Engineer: The target is a nucleotide-binding protein from Thermoprotei: MQRKKTLRVLFDTNFLLLPARYNLNIIEGIADLLNSPYEPVVLYSTIRELRKLAERGGKIGRFSRLALKICEKLVILNDAEIEGDVDQKIVELATKLGLIVATNDVELRRKLREKGVSVIFFREKDRRLDIEGDPYYNK

The starting binder is a nanobody: EVQLVESGGGVVQPGGSLRLSCVASRIDFDFYNMAWYRQTPGNQRDWLATIKNSGSARYADSVKGRFTVSRDNAKNTVYLQMNSLRPEDTALYYCRDSLGFYWGQGTLVTVSS

Predicted structure:
Amino acid sequence: MQRKKTLRVLFDTNFLLLPARYNLNIIEGIADLLNSPYEPVVLYSTIRELRKLAERGGKIGRFSRLALKICEKLVILNDAEIEGDVDQKIVELATKLGLIVATNDVELRRKLREKGVSVIFFREKDRRLDIEGDPYYNK
Amino acid sequence: EVQLVESGGGVVQPGGSLRLSCVASRIDFDFYNMAWYRQTPGNQRDWLATIKNSGSARYADSVKGRFTVSRDNAKNTVYLQMNSLRPEDTALYYCRDSLGFYWGQGTLVTVSS
């Protein structure tokens, strides 16, 4: 039986800063990594974090405003009913909905992997996307 | 290469307070979350707290309500305010960037009578 489910990838704040920082197309790069189309998603709370960063000057402000433009093309998940900080919301929703998470935060990655959630991350020194876990096997 | 330098450790009595600092250099500090860990002899390093570049913080259950993490992006510095210290808080304390590539040398906190 052919697997026909569309994979969904939930982006965290700092991962959405990578396109401007490294001149990357993360949307296309993840499709290449997965060898599959997928649905990119973002939490409302993550958009709020980006808006706070976008109010700053310098590179962080400019790159956050570019990240918000990328978010215009993403499906926004409503996380208003979930308690806790943004990372707790990411872990809860990814686990319940079977999402892949794109993050470079090693502690968030550790928590996600403990729950069997596949994690996409960017190797900054090698400028390569990579994945930990099997995106097609629910663990 | 990135350098992380912790300071502010020392000897305190139970119930006392200390404020640790970590200065980061050669890193675009604004783009990274920062975290505190501690290590006792014979054990792995335990995560304590993370402060996001946005200013939001999260904590391990063992330190919630007693420790507060903060950052000053203009100074490339992250802080750990430790209150109500207990003997079991005795450890070598480290900061780390969110990528997890770099550790500081640590600063020693001893809580004893």
């Amino acid at each position: 039986m052919q697997r026909k489910k569309t994979l969904r990838v939930l982006f965290d704040t700092n991962f959405l800063l990578l396109p401007a920082r490294y001149n990357l197309n993360i949307i296309e790069g993840i499709a290449d990594l997965l060898n599959s189309p997928y649905e990119p998603v973002v939490l409302y709370s993550t958009i709020r974090e980006l808006r706070k960063l976008a109010e700053r000057g310098g590179k962080i402000g400019r790159f956050s405003r570019l990240a918000l433009k990328i978010c215009e093309k993403l499906v926004i998940l409503n996380d208003a009913e979930i308690e806790g900080d943004v990372d707790q919301k990411i872990v809860e929703l990814a686990t319940k909905l079977g999402l892949i998470v794109a993050t470079n935060d090693v502690e968030l990655r550790r928590k996600l992997r403990e729950k069997g959630v596949s994690v996409i991350f960017f190797r900054e020194k090698d400028r390569r996307l990579d994945i930990e876990g099997d995106p097609y096997y629910n663990k | 290469e990135v350098q992380l330098v912790e300071s502010g450790g020392g000897v305190v009595q139970p119930g006392g307070s200390l404020r640790l600092s970590c200065v980061a250099s050669r890193i675009d500090f604004d783009f990274y979350n920062m975290a505190w860990y501690r290590q006792t002899p014979g054990n792995q390093r335990d995560w304590l707290a993370t402060i996001k570049n946005s200013g939001s913080a999260r904590y391990a259950d063992s330190v919630k309500g007693r420790f507060t993490v903060s950052r000053d992006n203009a100074k490339n510095t992250v802080y750990l305010q430790m209150n109500s210290l207990r003997p079991e808080d005795t450890a070598l304390y480290y900061c780390r960037d969110s990528l997890g590539f770099y550790w500081g040398q640590g600063t020693l906190v001893t809580v004893s009578s």

Where do they meet?

Analyst: Numbering is sequential along each chain, with no antibody scheme. CDR1 sits against a helical patch around target L17, R21, I60 and F63. CDR2 reaches target E49, L53 and D87, while CDR3 meets target N104 through V106 and E124. All structures and outcomes here are computed, and none is measured.

Engineer: What does S54D/S98W do to binding?

Analyst: It is predicted to impair binding severely. Binder S54 touches target L53, and binder S98 lies against target D105 with a backbone hydrogen bond to V106. The mutant cannot be placed reliably, so neither substitution can be singled out.

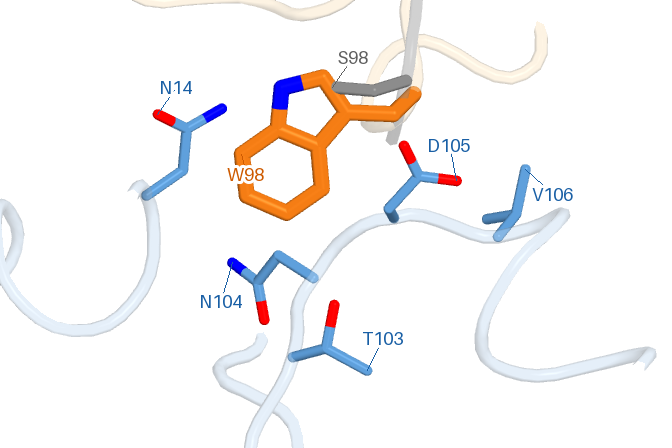
S98W laid onto the earlier pose near target D105 and V106, with the old side chain gray, the new one orange and target residues blue. Each close-up shows one of several predicted models, with close polar atoms joined by dashes; only those that persist from model to model count as bonds in the text.

Engineer: What is your verdict on F31D/N33R?

Analyst: Very unfavourable; predicted binding drops sharply, with no dependable pose. Binder F31 nestles among target L17, R21, K59, I60 and F63, and binder N33 hydrogen-bonds to target N14 and D105. Aspartate probably suits that greasy patch poorly, and arginine may be too long for the polar site.

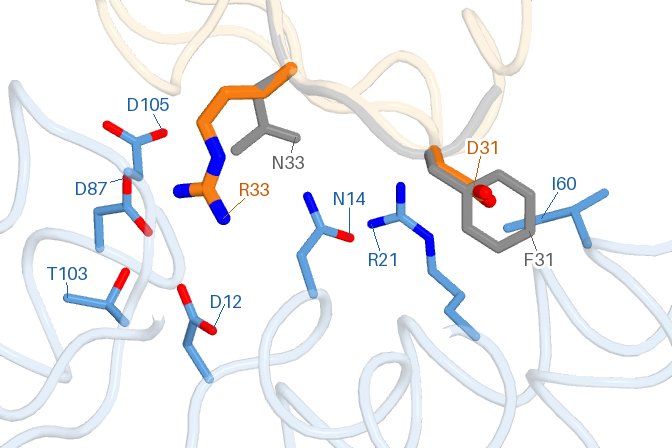
F31D/N33R laid onto the earlier pose near target N14, R21, I60 and D105.

Engineer: What affinity change is expected for S54T/R58L?

Analyst: An increase, and this mutant becomes the working design. Binder S54 touches target L53 and makes a backbone hydrogen bond to target K52; threonine rests against E49 and L53. Binder L58 keeps arginine's packing against target D85 and D87, giving up the D87 salt bridge but removing a positive charge near target K111. Added packing or relieved repulsion could explain the gain.

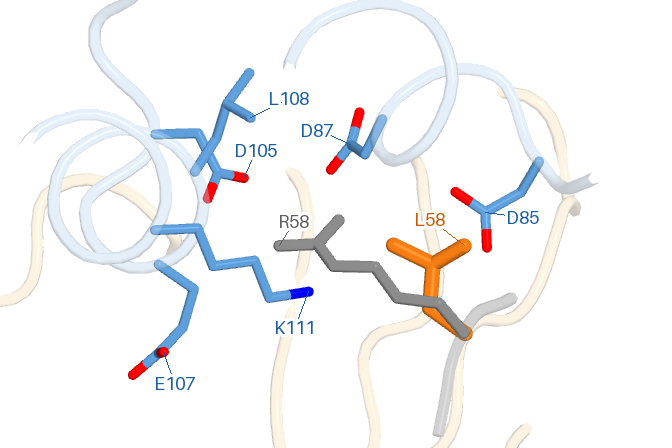
R58L beside target D85, D87 and K111.

Engineer: How does F31P/Y32G affect binding?

Analyst: It greatly weakens modelled binding and leaves the pose uncertain. Both rings disappear, including binder Y32, which hydrogen-bonds to target R21 and E124. Proline and glycine may also reshape the loop.

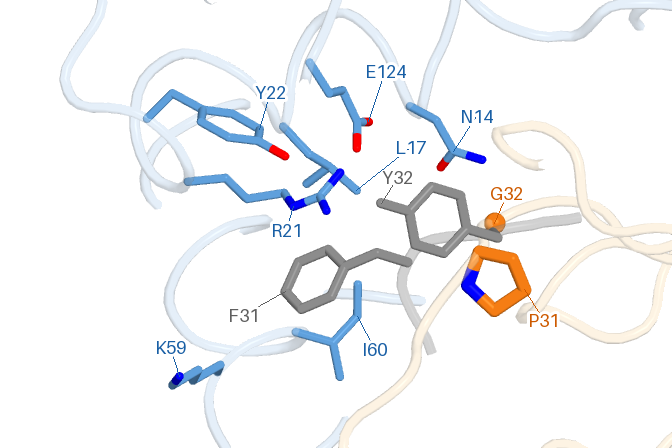
F31P/Y32G laid onto the earlier pose near target L17, R21, I60 and E124.

Engineer: How would you judge F31I?

Analyst: Strongly unfavourable for predicted binding. Isoleucine still reaches target R21, I60 and F63, but misses L17 and K59. Binder Y32 loses its hydrogen bonds, and binder D30 its salt bridge to target R56. New salt bridges from binder R26 and D28 do not compensate, suggesting that the broad ring seats this loop.

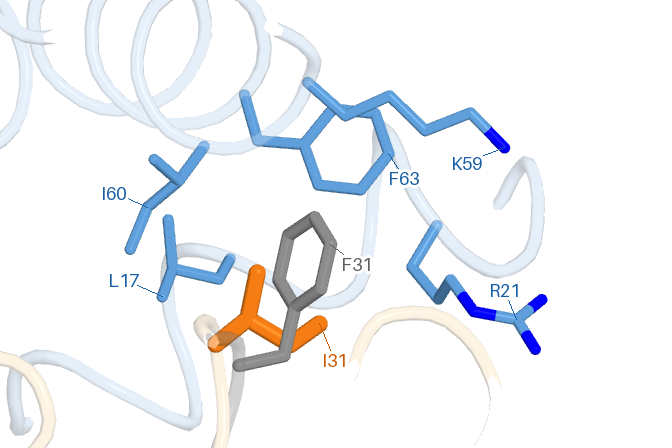
F31I among target L17, R21, K59, I60 and F63.

Engineer: What should Y32F do to affinity?

Analyst: A large decrease is expected. Without the hydroxyl, the hydrogen bonds to target R21 and E124 vanish, and the ring only grazes R21. Binder N33 also loses its bond to target N14. An aromatic ring alone appears insufficient here.

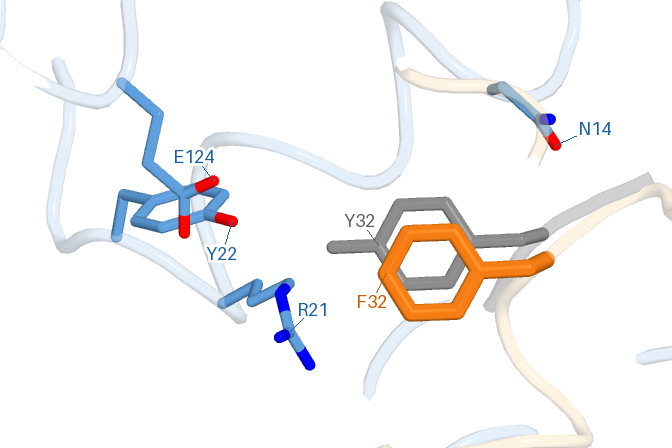
Y32F near target R21 and E124.

Engineer: Explain what T54N does.

Analyst: It badly impairs predicted binding. Asparagine keeps contact with target L53 but loses threonine's packing against E49. A compact, branched side chain may fit this helix better, though so small a contact change hardly explains the size of the drop.

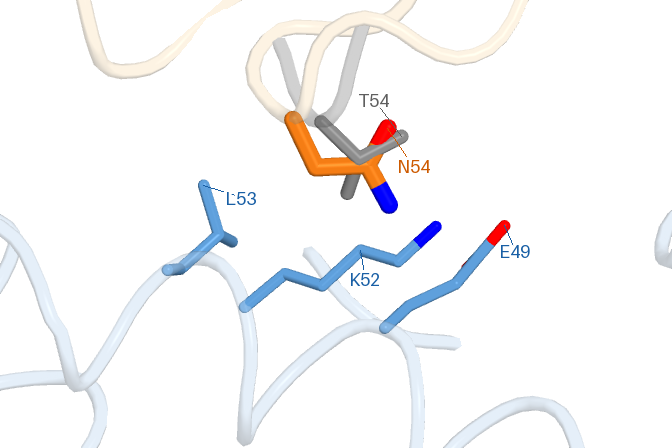
T54N beside target E49, K52 and L53.

Engineer: Your verdict on R96Y/S98R?

Analyst: Unfavourable; computed binding falls steeply, and no reliable arrangement emerges. Binder R96 only skims target V106 and E107, whereas binder S98 lies backbone to backbone with V106. Arginine might crowd that approach, but the substitutions are not separated.

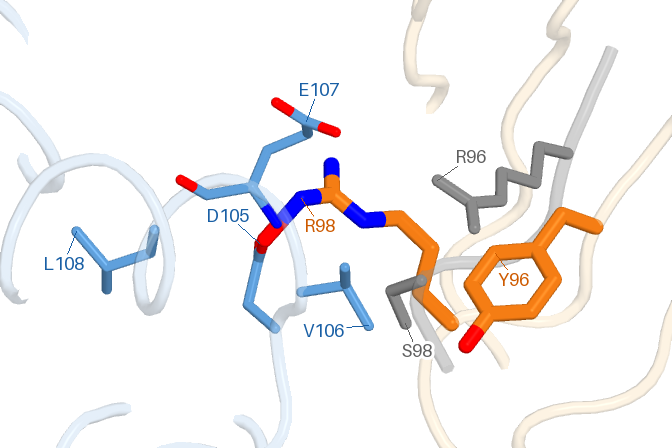
R96Y/S98R near target D105, V106 and E107.

Engineer: What is the expected affinity change for T54N/G100L?

Analyst: A large decrease, without a trustworthy pose. Binder T54 normally leans on target E49 and L53, and binder G100 scarcely meets target V106. T54N is already damaging alone, so this says little about leucine.

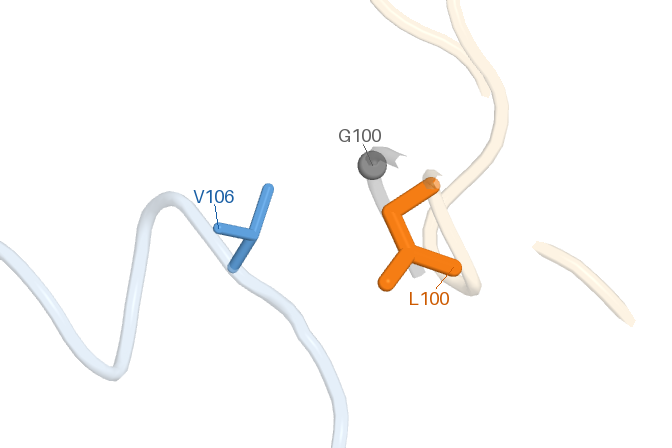
G100L laid onto the earlier pose beside target V106.

Engineer: What does D30S/G100Y do?

Analyst: It sharply reduces predicted binding. Serine removes the charge that pairs binder D30 with target R56, and tyrosine adds bulk near target V106. Either could matter, but the mutant's placement is too uncertain to tell.

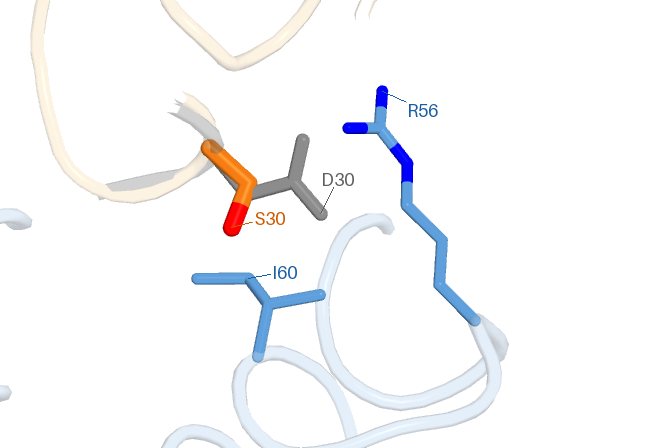
D30S near target R56 and I60.

Engineer: How do you rate Y32E/S98T?

Analyst: Very unfavourable; modelled binding goes far down. Binder E32 forms a salt bridge with target R21 but loses tyrosine's hold on E124. Binder T98 loses serine's backbone bond to target V106 and only brushes that stretch. The new charge pairing apparently cannot cover those losses.

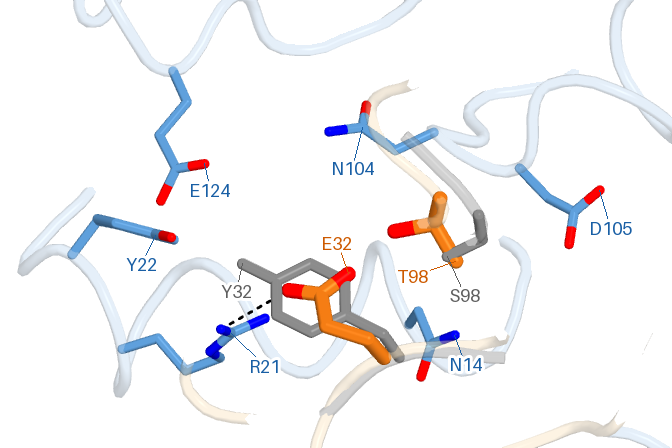
Y32E/S98T near target R21, N104, D105 and E124.

Engineer: How should affinity respond to N33S?

Analyst: A large decrease is predicted. Serine seems too short to reproduce asparagine's hydrogen bonds to target N14 and D105. Binder D30 also lets go of target R56 and I60, and binder N53 of target L53.

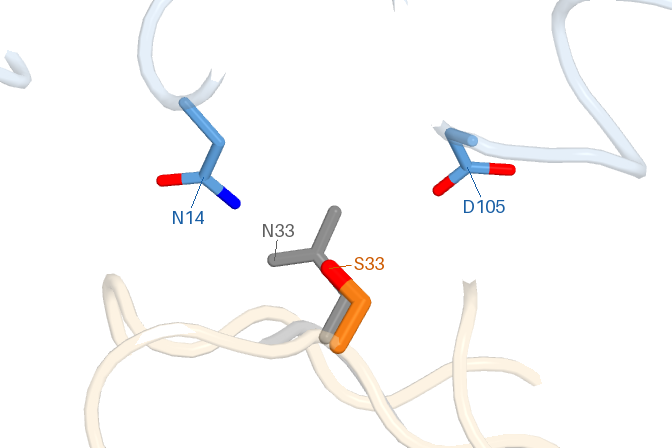
N33S beside target N14 and D105.

Engineer: What effect does D30E/S98D have?

Analyst: It greatly impairs computed binding. Binder E30 still touches target I60 but loses the R56 salt bridge. Binder D98 keeps the backbone bond and gains a hydrogen bond to target N14, yet puts a negative charge beside target D105. Repulsion and the lost bridge may both contribute.

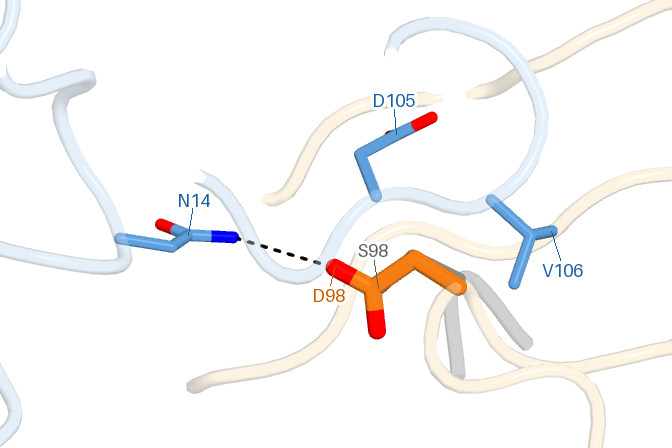
S98D near target N14, D105 and V106.

Engineer: What verdict would you give L99N?

Analyst: Favourable; predicted binding goes up, and L99N joins S54T/R58L in the working design. Leucine rests against target N104 and E124, whereas asparagine hydrogen-bonds to E124. An amide that can donate to a carboxylate plausibly suits this polar surface better than a hydrocarbon.

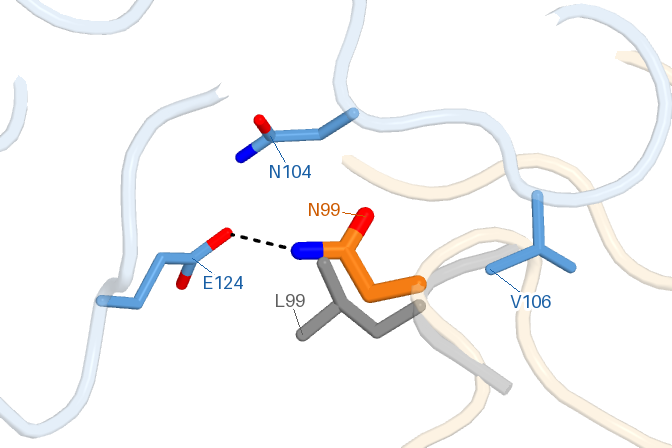
L99N near target N104, V106 and E124.

Engineer: What affinity change do you expect for D28Q/S98N?

Analyst: A decrease. Binder D28 has a salt bridge to target K59 in the working design, while glutamine finds no stable partner. Binder N98 keeps the backbone bond to target V106 and hydrogen-bonds to D105, but binder T54 loses a backbone bond to target K52. The cost cannot be assigned to either substitution.

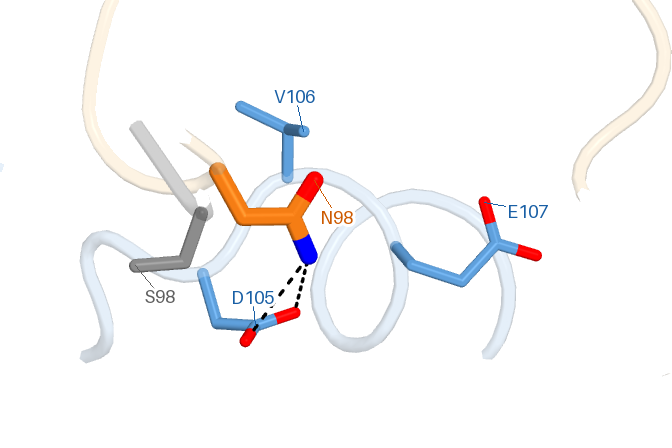
S98N beside target D105, V106 and E107.

Engineer: What does N33T do to binding?

Analyst: It severely weakens predicted binding. Like serine, threonine hardly reaches target N14 and D105, and their hydrogen bonds to it are absent. The position seems to need the reach of an amide that both donates and accepts.

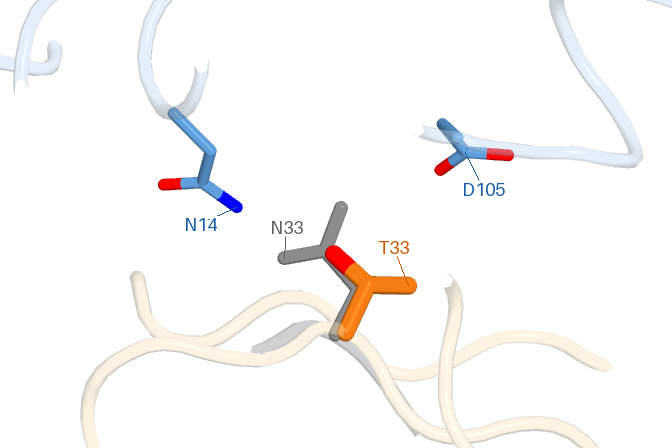
N33T beside target N14 and D105.

Engineer: How would you judge N53D?

Analyst: Unfavourable; modelled binding goes down. Aspartate preserves the packing against target L53 and the backbone bond to R56, but loses the hydrogen bond to N14, perhaps because its side chain cannot donate. Binder N33 also loses target N14, and binder F31 loses target L17.

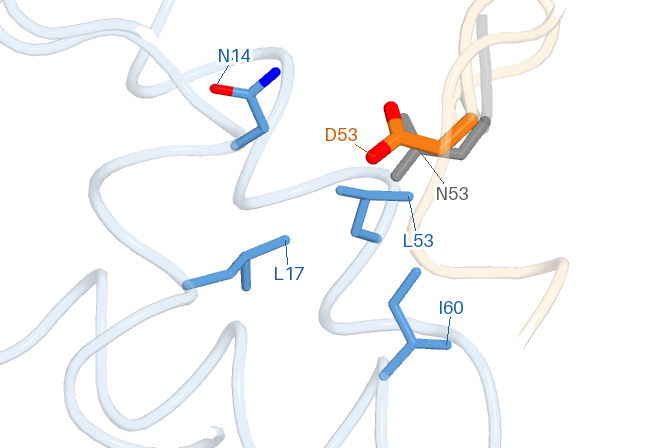
N53D near target N14, L17, L53 and I60.

Engineer: Which design comes out best overall?

Analyst: S54T/R58L/L99N, with a confidently modelled interface and far better predicted binding than the start: EVQLVESGGGVVQPGGSLRLSCVASRIDFDFYNMAWYRQTPGNQRDWLATIKNTGSALYADSVKGRFTVSRDNAKNTVYLQMNSLRPEDTALYYCRDSNGFYWGQGTLVTVSS

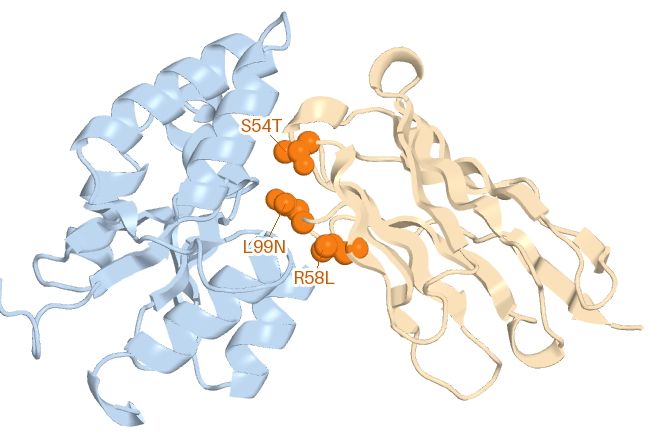
The whole final complex, with the target pale blue, the binder pale orange and the S54T/R58L/L99N side chains as orange spheres.

Engineer: What does this target want from a binder?

Analyst: The predictions favour an aromatic anchor surrounded by well-placed hydrogen bonds. Binder F31 covers the target patch around L17, I60 and F63, and binder Y32 needs its hydroxyl for target R21 and E124. Binder N33 and N53 offer amides to target N14, with N33 also reaching D105.

They also favour binder T54 together with L58, and asparagine at 99 facing target E124. The best design retains binder S98 against the target backbone, binder Y37 and W47 against target E107, and salt bridges from binder D28 to target K59 and from binder K52 to target E49 and D87.

They argue against removing the CDR1 rings, shortening binder N33, or placing aspartate at 53 or asparagine at 54. Every mutant replacing binder S98 also fares worse, but each carries another substitution, so that warning is less certain.